# Mutations in a nanobody designed against a DUF433 domain-containing protein

The target is a DUF433 domain-containing protein from Chloroflexota.

Target sequence: MIEKATRMSEVTVLSIDTIVSDPKIRSGRPIIAGTTLMVQDVAAHHIYRKYTPEELAAQLQLSLAQVFAALAYYYDHKDEIDAQIEENDRLIREAKEKGFGQRHPPVLR

Starting nanobody, numbered sequentially like the target: EVQLVESGGGLVQAGGSLRLSCVASGITFSKFYAAWYRQPPGNERDWVATIELDKPTYADSVKGRFTVSRDNAKNTLYLQMNSLEPEDTATYYCWDEGRLIWGQGTLVTVSS

This is the structural model for those sequences.
């Protein structure tokens, strides 16, 4: 029997499995598969520190595909990742203050 | 178990050079952000130099004299200090932002 498809009405979903969550790694925050590099850190450095995707790929020993997947995930989940970045910045400030007691010089970031 | 250990401090005459090392153990240094700070005797802690990925930045007071670098294979952050001045006398600390930890410090004394 020959089955002839008159029209393709169903799309085939092609997935990119580069971004994962593993509860054992970074408390389950989104990471690049096969690494411990978080989407939040790649995105924060591109957005706020103005690193190009090419610079990030070279410096982190990642492919451009991995970097762009992290950025795509960021923009698709922007509110969630921005909250993670803000929480991380708060933890950084607290850790610096605790390490030197009551007074600390201005933190350059 | 997880710590940063600075070394290489000591007494040096003005105009001299020292190379500080900060070795991470129990963790790998973050590739994103690490820095050197210093605390002069009786004063507040001052920022000295930062390396973010491979891009260094420096406080105005040390530009051209100090160089920050890292060796990922040795899990070590470096500070090369040249043309040292008495005003560089301080305890020098390394900071790893990825793990939110400070080293214990190494004393540098520059005599005139």

All structures and effects on binding described here are computed predictions that have not been tested by experiment.

## Lys55Arg/Arg99Asn

Lys55Arg in CDR2 and Arg99Asn in CDR3 together give a predicted gain. Lys55 only grazes the target's Tyr51, whereas arginine packs against it, hydrogen-bonds to it and to the Arg49 backbone, and forms a salt bridge with the target's Glu55. Asn99 replaces a like-charge encounter with the target's Arg26 by a hydrogen bond. Either mutation could be responsible, and both are carried forward.

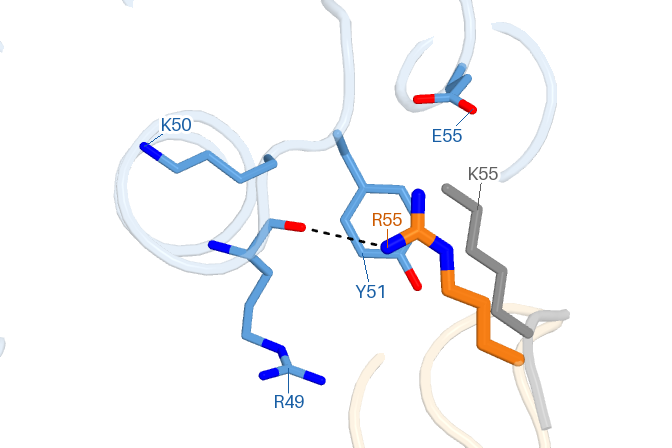
Lys55Arg beside the target's Arg49, Tyr51 and Glu55, with the old side chain in gray, the new one in orange and target residues in blue. Throughout, dashed lines are the polar contacts of just the one model drawn; the text follows the consensus of the predictions, so the two can differ.

## Leu100Pro

Leu100Pro, in CDR3, is expected to hurt badly compared with the best design so far. Leucine rests on the target's Leu91 and Ile92, while proline merely brushes its Val107. The nanobody shifts, and its Tyr37 loses a hydrogen bond to the target's Lys96. Lost hydrophobic packing and a constrained backbone may both contribute.

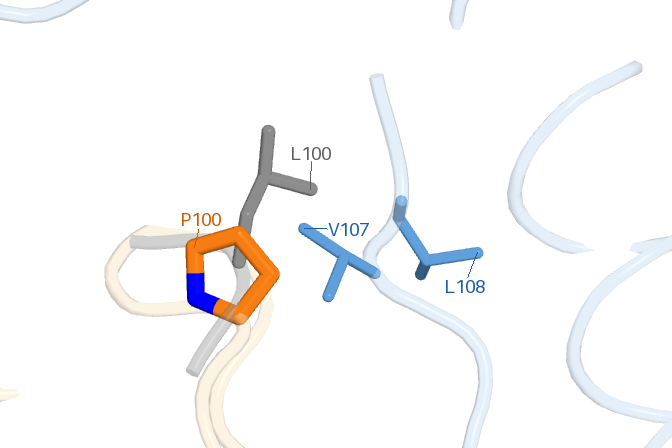
Leu100Pro near the target's Val107 and Leu108, with the old binder laid onto the new pose.

## Leu53Pro

A large predicted loss follows Leu53Pro in CDR2. Leucine lies against the target's Tyr51, Gln59 and Leu60, but the proline variant cannot be placed reliably on the target. Proline may be too short for this site, or may distort the loop.

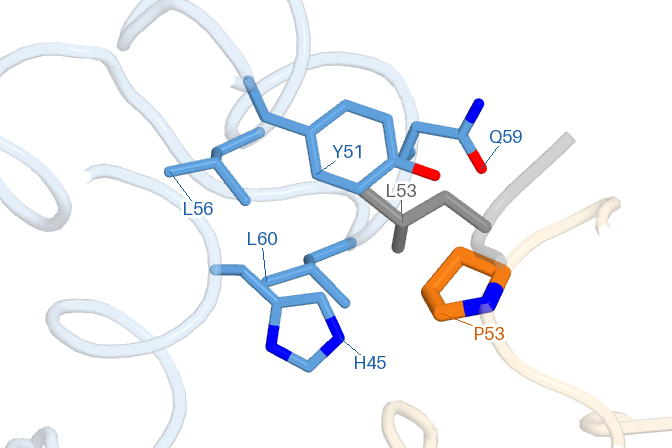
Leu53Pro with the target's His45, Tyr51, Leu56, Gln59 and Leu60.

## Glu52Lys

Reversing a CDR2 charge through Glu52Lys is expected to hurt. Glutamate forms a salt bridge with the target's Arg49 and hydrogen bonds with its His45 and Tyr51. Lysine gives these up and brings a positive charge next to Arg49. The likely repulsion may explain why the pose moves and the binder's Arg55 lets go of the Arg49 backbone.

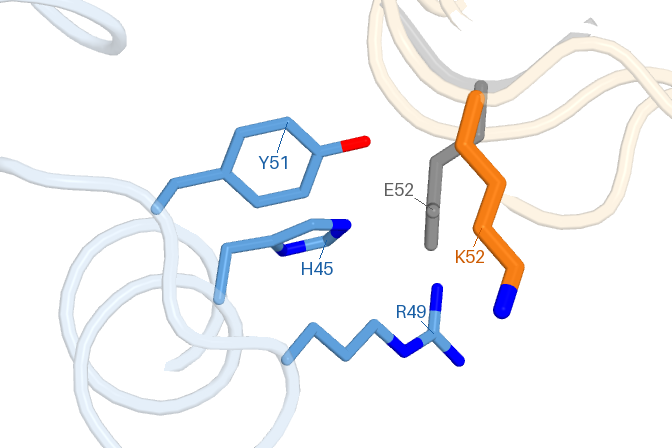
Glu52Lys with the target's His45, Arg49 and Tyr51.

## Leu53Glu/Glu97Lys

Combining Leu53Glu in CDR2 with Glu97Lys in CDR3 produces a large predicted loss. No dependable binding arrangement emerges, so the new contacts are unknown. The first mutation puts a charge where leucine meets the target's Tyr51 and Leu60, and the second removes the acid that pairs with its Lys96. This variant cannot separate their costs.

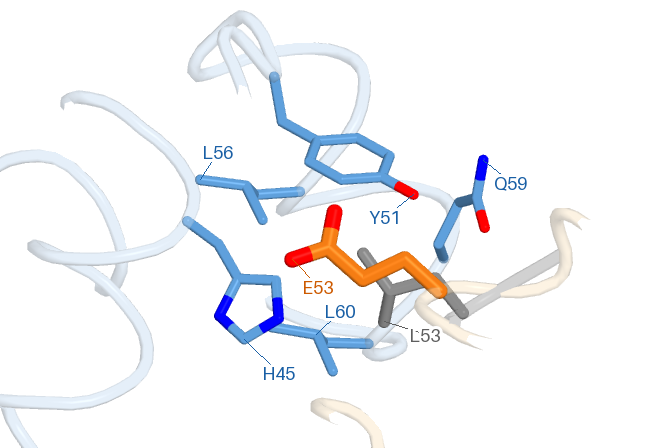
Leu53Glu among the target's Tyr51, Gln59 and Leu60, with the variant laid onto the earlier design's pose.

## Arg55Met

The CDR2 mutation Arg55Met brings a predicted loss. Methionine hardly reaches the target's Tyr51 and cannot reproduce arginine's hydrogen bonds or its salt bridge to the target's Glu55. As the pose changes, the binder's Asp54 and Gly98 also lose hydrogen bonds. A flexible, nonpolar chain seems to offer little in exchange.

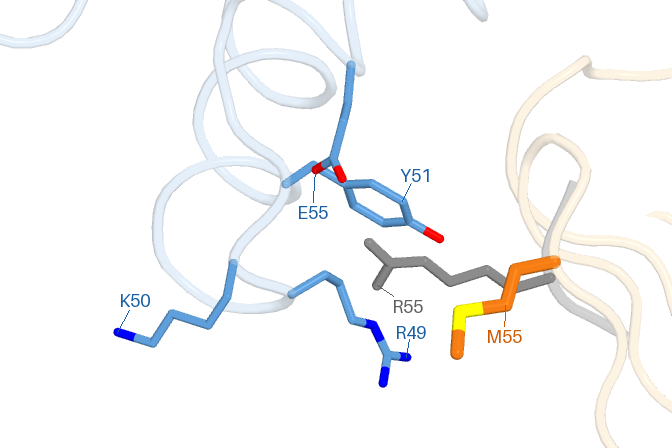
Arg55Met with the target's Arg49, Tyr51 and Glu55.

## Phe32Asn/Arg55Lys

Phe32Asn in CDR1, paired with Arg55Lys in CDR2, is expected to hurt severely. Phenylalanine covers the target's Leu37, Asp41, Val42, His45 and Leu60. Asparagine hydrogen-bonds to Asp41 and still touches His45, but leaves the hydrophobic residues. Lys55 retains only packing on the target's Tyr51, and the nanobody moves. Both positions lose contacts, so the cost may be shared.

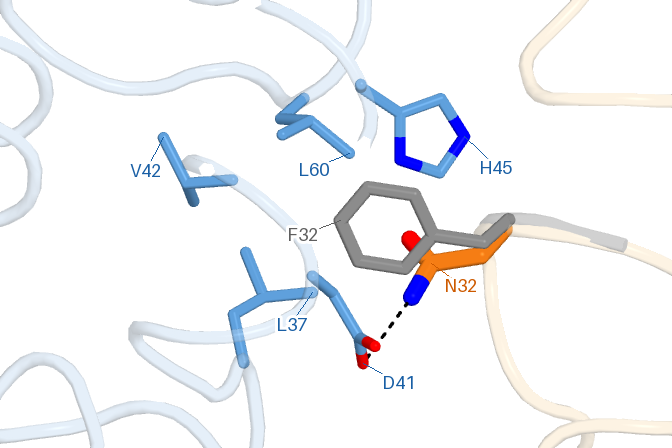
Phe32Asn with the target's Leu37, Asp41, Val42, His45 and Leu60.

## Glu97Phe

With Glu97Phe in CDR3, the predicted loss is large. Glutamate contacts the target's Ile92 and forms a salt bridge with its Lys96. The phenyl ring lies against both, but the charge pairing disappears and the pose shifts. Either the missing bridge or the ring's bulk could matter, although the contacts do not fully explain so large an effect.

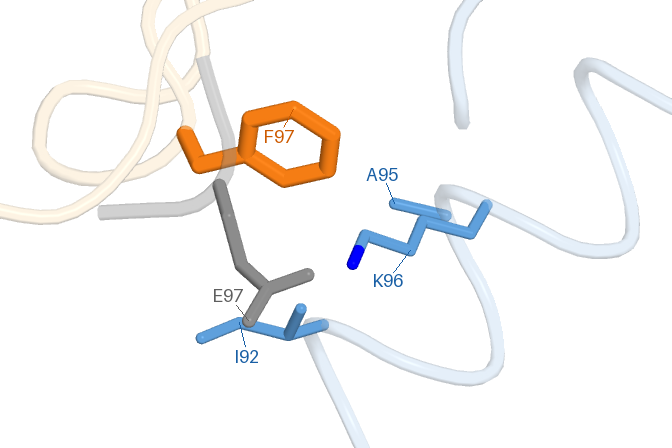
Glu97Phe with the target's Ile92, Ala95 and Lys96.

## Phe32Tyr/Leu53Phe

Phe32Tyr in CDR1 and Leu53Phe in CDR2 leave predicted binding about the same. Tyrosine keeps the old ring's contacts except with the target's Val42, and Phe53 adds the target's His45 and Leu56 to leucine's partners. Meanwhile the binder's Glu52 gains a hydrogen bond to the target's Tyr51 but loses its hold on His45. These changes may offset one another, and the pair is not kept.

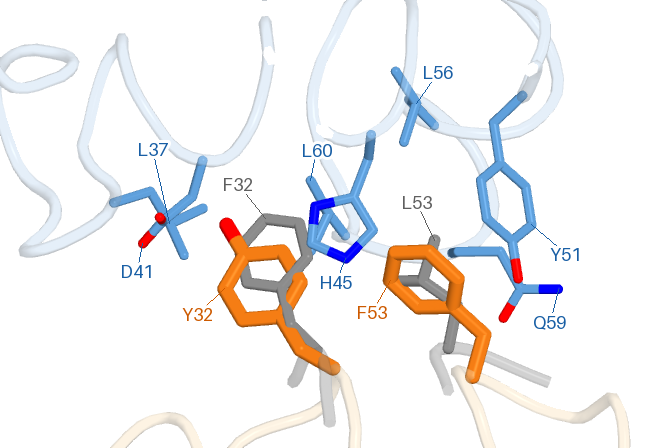
Phe32Tyr/Leu53Phe with the target's Leu37, His45, Tyr51, Leu56 and Leu60.

## Lys31Gln

No appreciable change is predicted for Lys31Gln in CDR1, so lysine stays. Despite a shift in pose, glutamine leans on the target's Leu60 as lysine does. The contact probably depends on the side chain's carbon atoms rather than its charge.

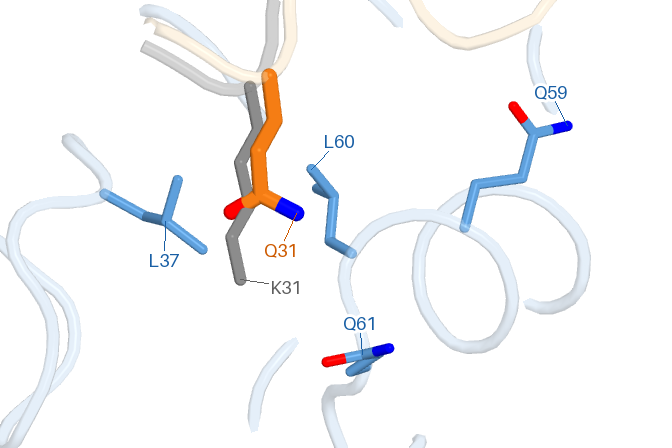
Lys31Gln with the target's Leu37, Gln59, Leu60 and Gln61.

## Phe32Trp

Enlarging the CDR1 ring with Phe32Trp is predicted to be roughly neutral, and is not adopted. Tryptophan preserves phenylalanine's contacts and also reaches the target's Leu56. Elsewhere, the binder's Glu52 gains a hydrogen bond to the target's Tyr51, while Gly98 loses one to the target's Arg26. The site apparently accepts a larger aromatic without rewarding it.

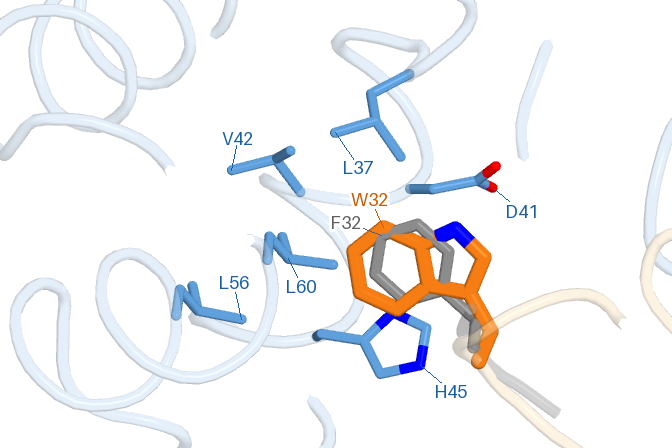
Phe32Trp with the target's Leu37, Val42, His45, Leu56 and Leu60.

## Tyr33Asp/Glu97Thr

Tyr33Asp in CDR1 and Glu97Thr in CDR3 are together expected to hurt. Tyr33 makes only glancing contact with the target's Lys96, whereas aspartate hydrogen-bonds to its His45 and pairs with its Arg49. Thr97 stays on the target's Ile92 but lacks the Lys96 salt bridge. In the altered pose, the binder's Asp54 and Arg55 lose hydrogen bonds, so the new charge pair may not cover the combined losses.

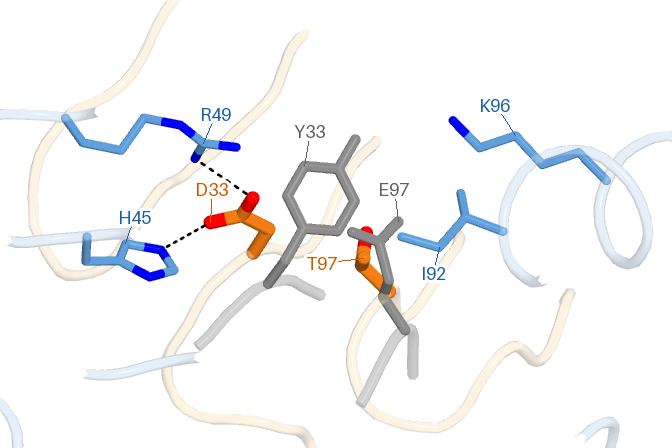
Tyr33Asp/Glu97Thr with the target's His45, Arg49, Ile92 and Lys96.

## Lys31Pro

Lys31Pro, in CDR1, is expected to help, and it joins the best design so far. Proline keeps lysine's contact with the target's Leu60 and adds Leu37. The nanobody also resettles, bringing its framework residues Gln39 and Tyr93 onto the target's Phe100 and letting Trp102 hydrogen-bond to the target's Lys96 backbone. The compact nonpolar ring plausibly suits the leucines and may stiffen the loop.

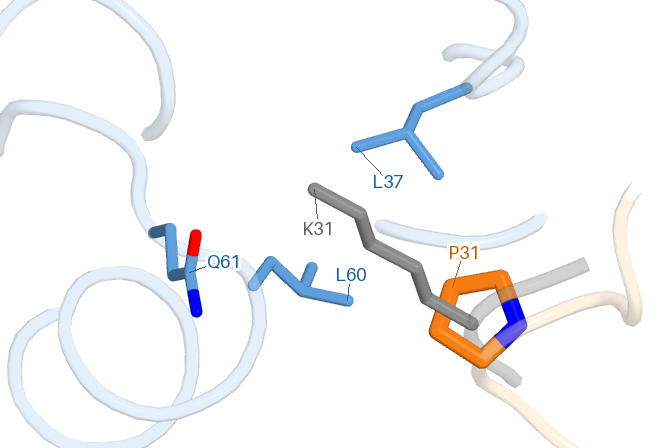
Lys31Pro with the target's Leu37, Leu60 and Gln61.

## Glu52Lys/Trp95Leu

A large predicted loss accompanies Glu52Lys in CDR2 combined with Trp95Leu in CDR3. Lys52 again replaces the salt bridge to the target's Arg49 with a like-charge approach. Tryptophan spans the target's Ala95 and Lys96, but the smaller leucine scarcely meets Lys96. Glu52Lys alone is unfavorable in an earlier design, and the missing ring probably adds to that cost.

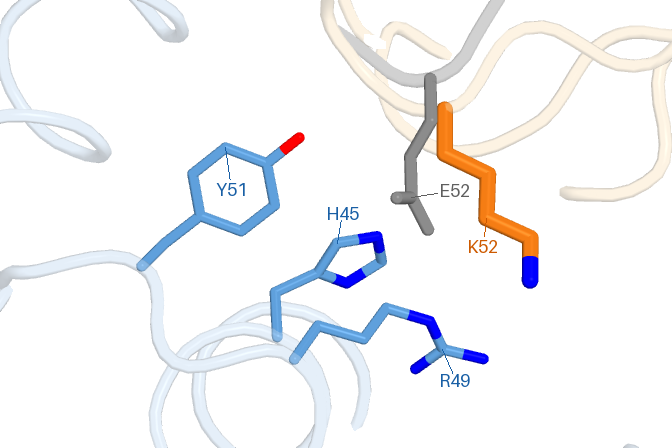
Glu52Lys with the target's His45, Arg49 and Tyr51.

## Phe29Leu/Asp54Gly

Phe29Leu in CDR1 and Asp54Gly in CDR2 yield a predicted gain, and both are retained. Neither residue at position 29 touches the target consistently, and glycine largely gives up aspartate's packing and backbone hydrogen bond with the target's Gln59. However, the binder's Phe32, Tyr37 and Leu53 gain packing on the target's Val42, Lys96 and His45, respectively, while Glu52 loses its hydrogen bond to His45. The benefit may come indirectly from loop adjustment and cannot be assigned to either mutation.

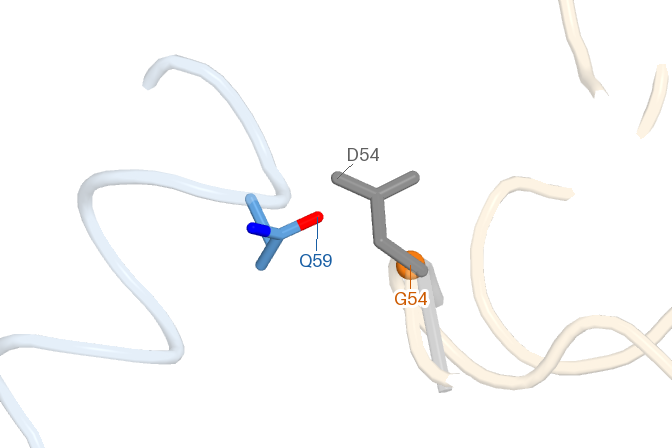
Asp54Gly beside the target's Gln59.

## Leu53Pro/Arg55His

The CDR2 pair Leu53Pro/Arg55His is expected to hurt substantially. Proline keeps contact with the target's Gln59 and makes a backbone hydrogen bond to its Tyr51, but abandons His45 and Leu60. Histidine only skims Tyr51, losing arginine's hydrogen bond and salt bridge. The pose shifts, and new contacts from the binder's Tyr33 evidently fail to compensate. The result agrees with that of Leu53Pro alone.

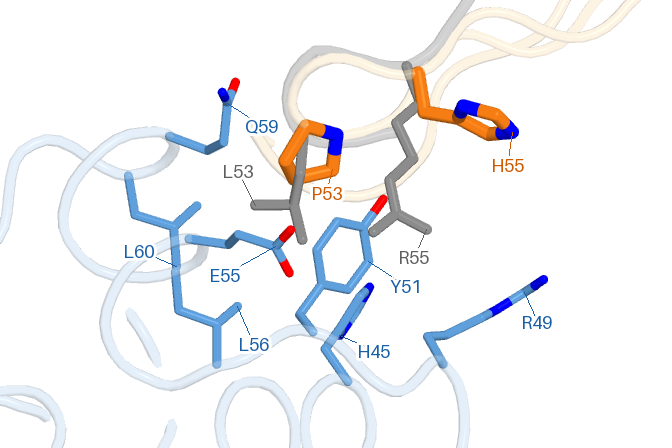
Leu53Pro/Arg55His with the target's His45, Tyr51, Glu55, Gln59 and Leu60.

## Arg55Phe/Glu97Lys

Predicted binding is essentially unchanged by Arg55Phe in CDR2 together with Glu97Lys in CDR3, and the pair is not kept. In a shifted pose, phenylalanine trades arginine's polar bonds for packing on the target's Tyr51 and Gln59, perhaps compensating where methionine cannot. Lys97 contacts the target's Ile92 just as glutamate does. In the best design so far, Glu97 no longer bridges to the target's Lys96, which may explain why reversing its charge is tolerated here.

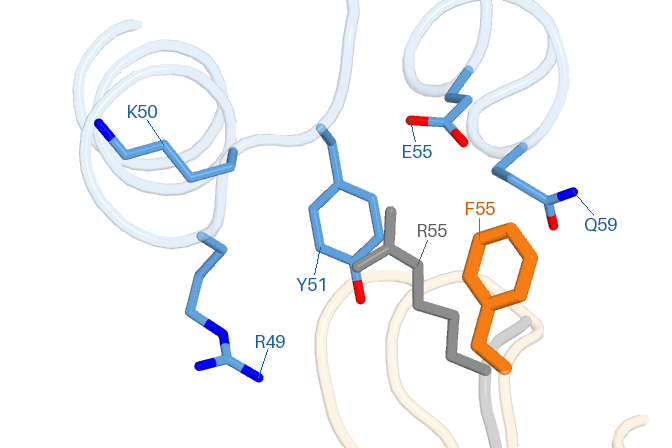
Arg55Phe with the target's Arg49, Tyr51, Glu55 and Gln59.

## The resulting design and the target's preferences

The best design overall carries Phe29Leu/Lys31Pro/Asp54Gly/Lys55Arg/Arg99Asn. It shows a large predicted gain over the starting nanobody, and its interface is modeled with confidence.

Final sequence: EVQLVESGGGLVQAGGSLRLSCVASGITLSPFYAAWYRQPPGNERDWVATIELGRPTYADSVKGRFTVSRDNAKNTLYLQMNSLEPEDTATYYCWDEGNLIWGQGTLVTVSS

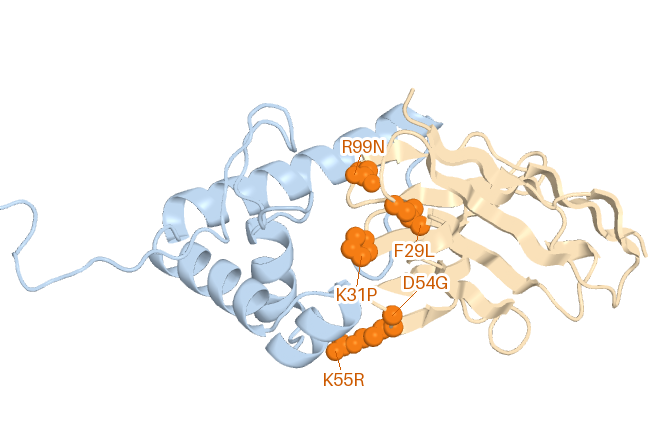
The final complex, with the target in pale blue, the binder in pale orange and side chains that differ from the start as orange spheres.

The predictions favor nonpolar cover for the target's Leu37, Val42, His45 and Leu60, supplied by proline at binder position 31, an aromatic at 32 and leucine at 53, where phenylalanine also appears tolerable. Beside this patch, they favor glutamate at binder position 52 facing the target's Arg49, and arginine at 55 engaging its Tyr51 and Glu55. Neutral Asn99 near the target's Arg26 and the Leu29/Gly54 pair also belong to favorable variants, though their individual contributions are unresolved.

Along the target's helix from Leu91 to Phe100, the models favor leucine at binder position 100 and probably tryptophan at 95, supported by the framework's Tyr37, Gln39, Arg45, Tyr93 and Trp102. They argue against lysine at binder position 52, proline at 53 or 100, methionine at 55 and phenylalanine at 97. Less certainly, because the evidence comes from paired mutations, they also disfavor a small polar residue at 32 and an acid at 53.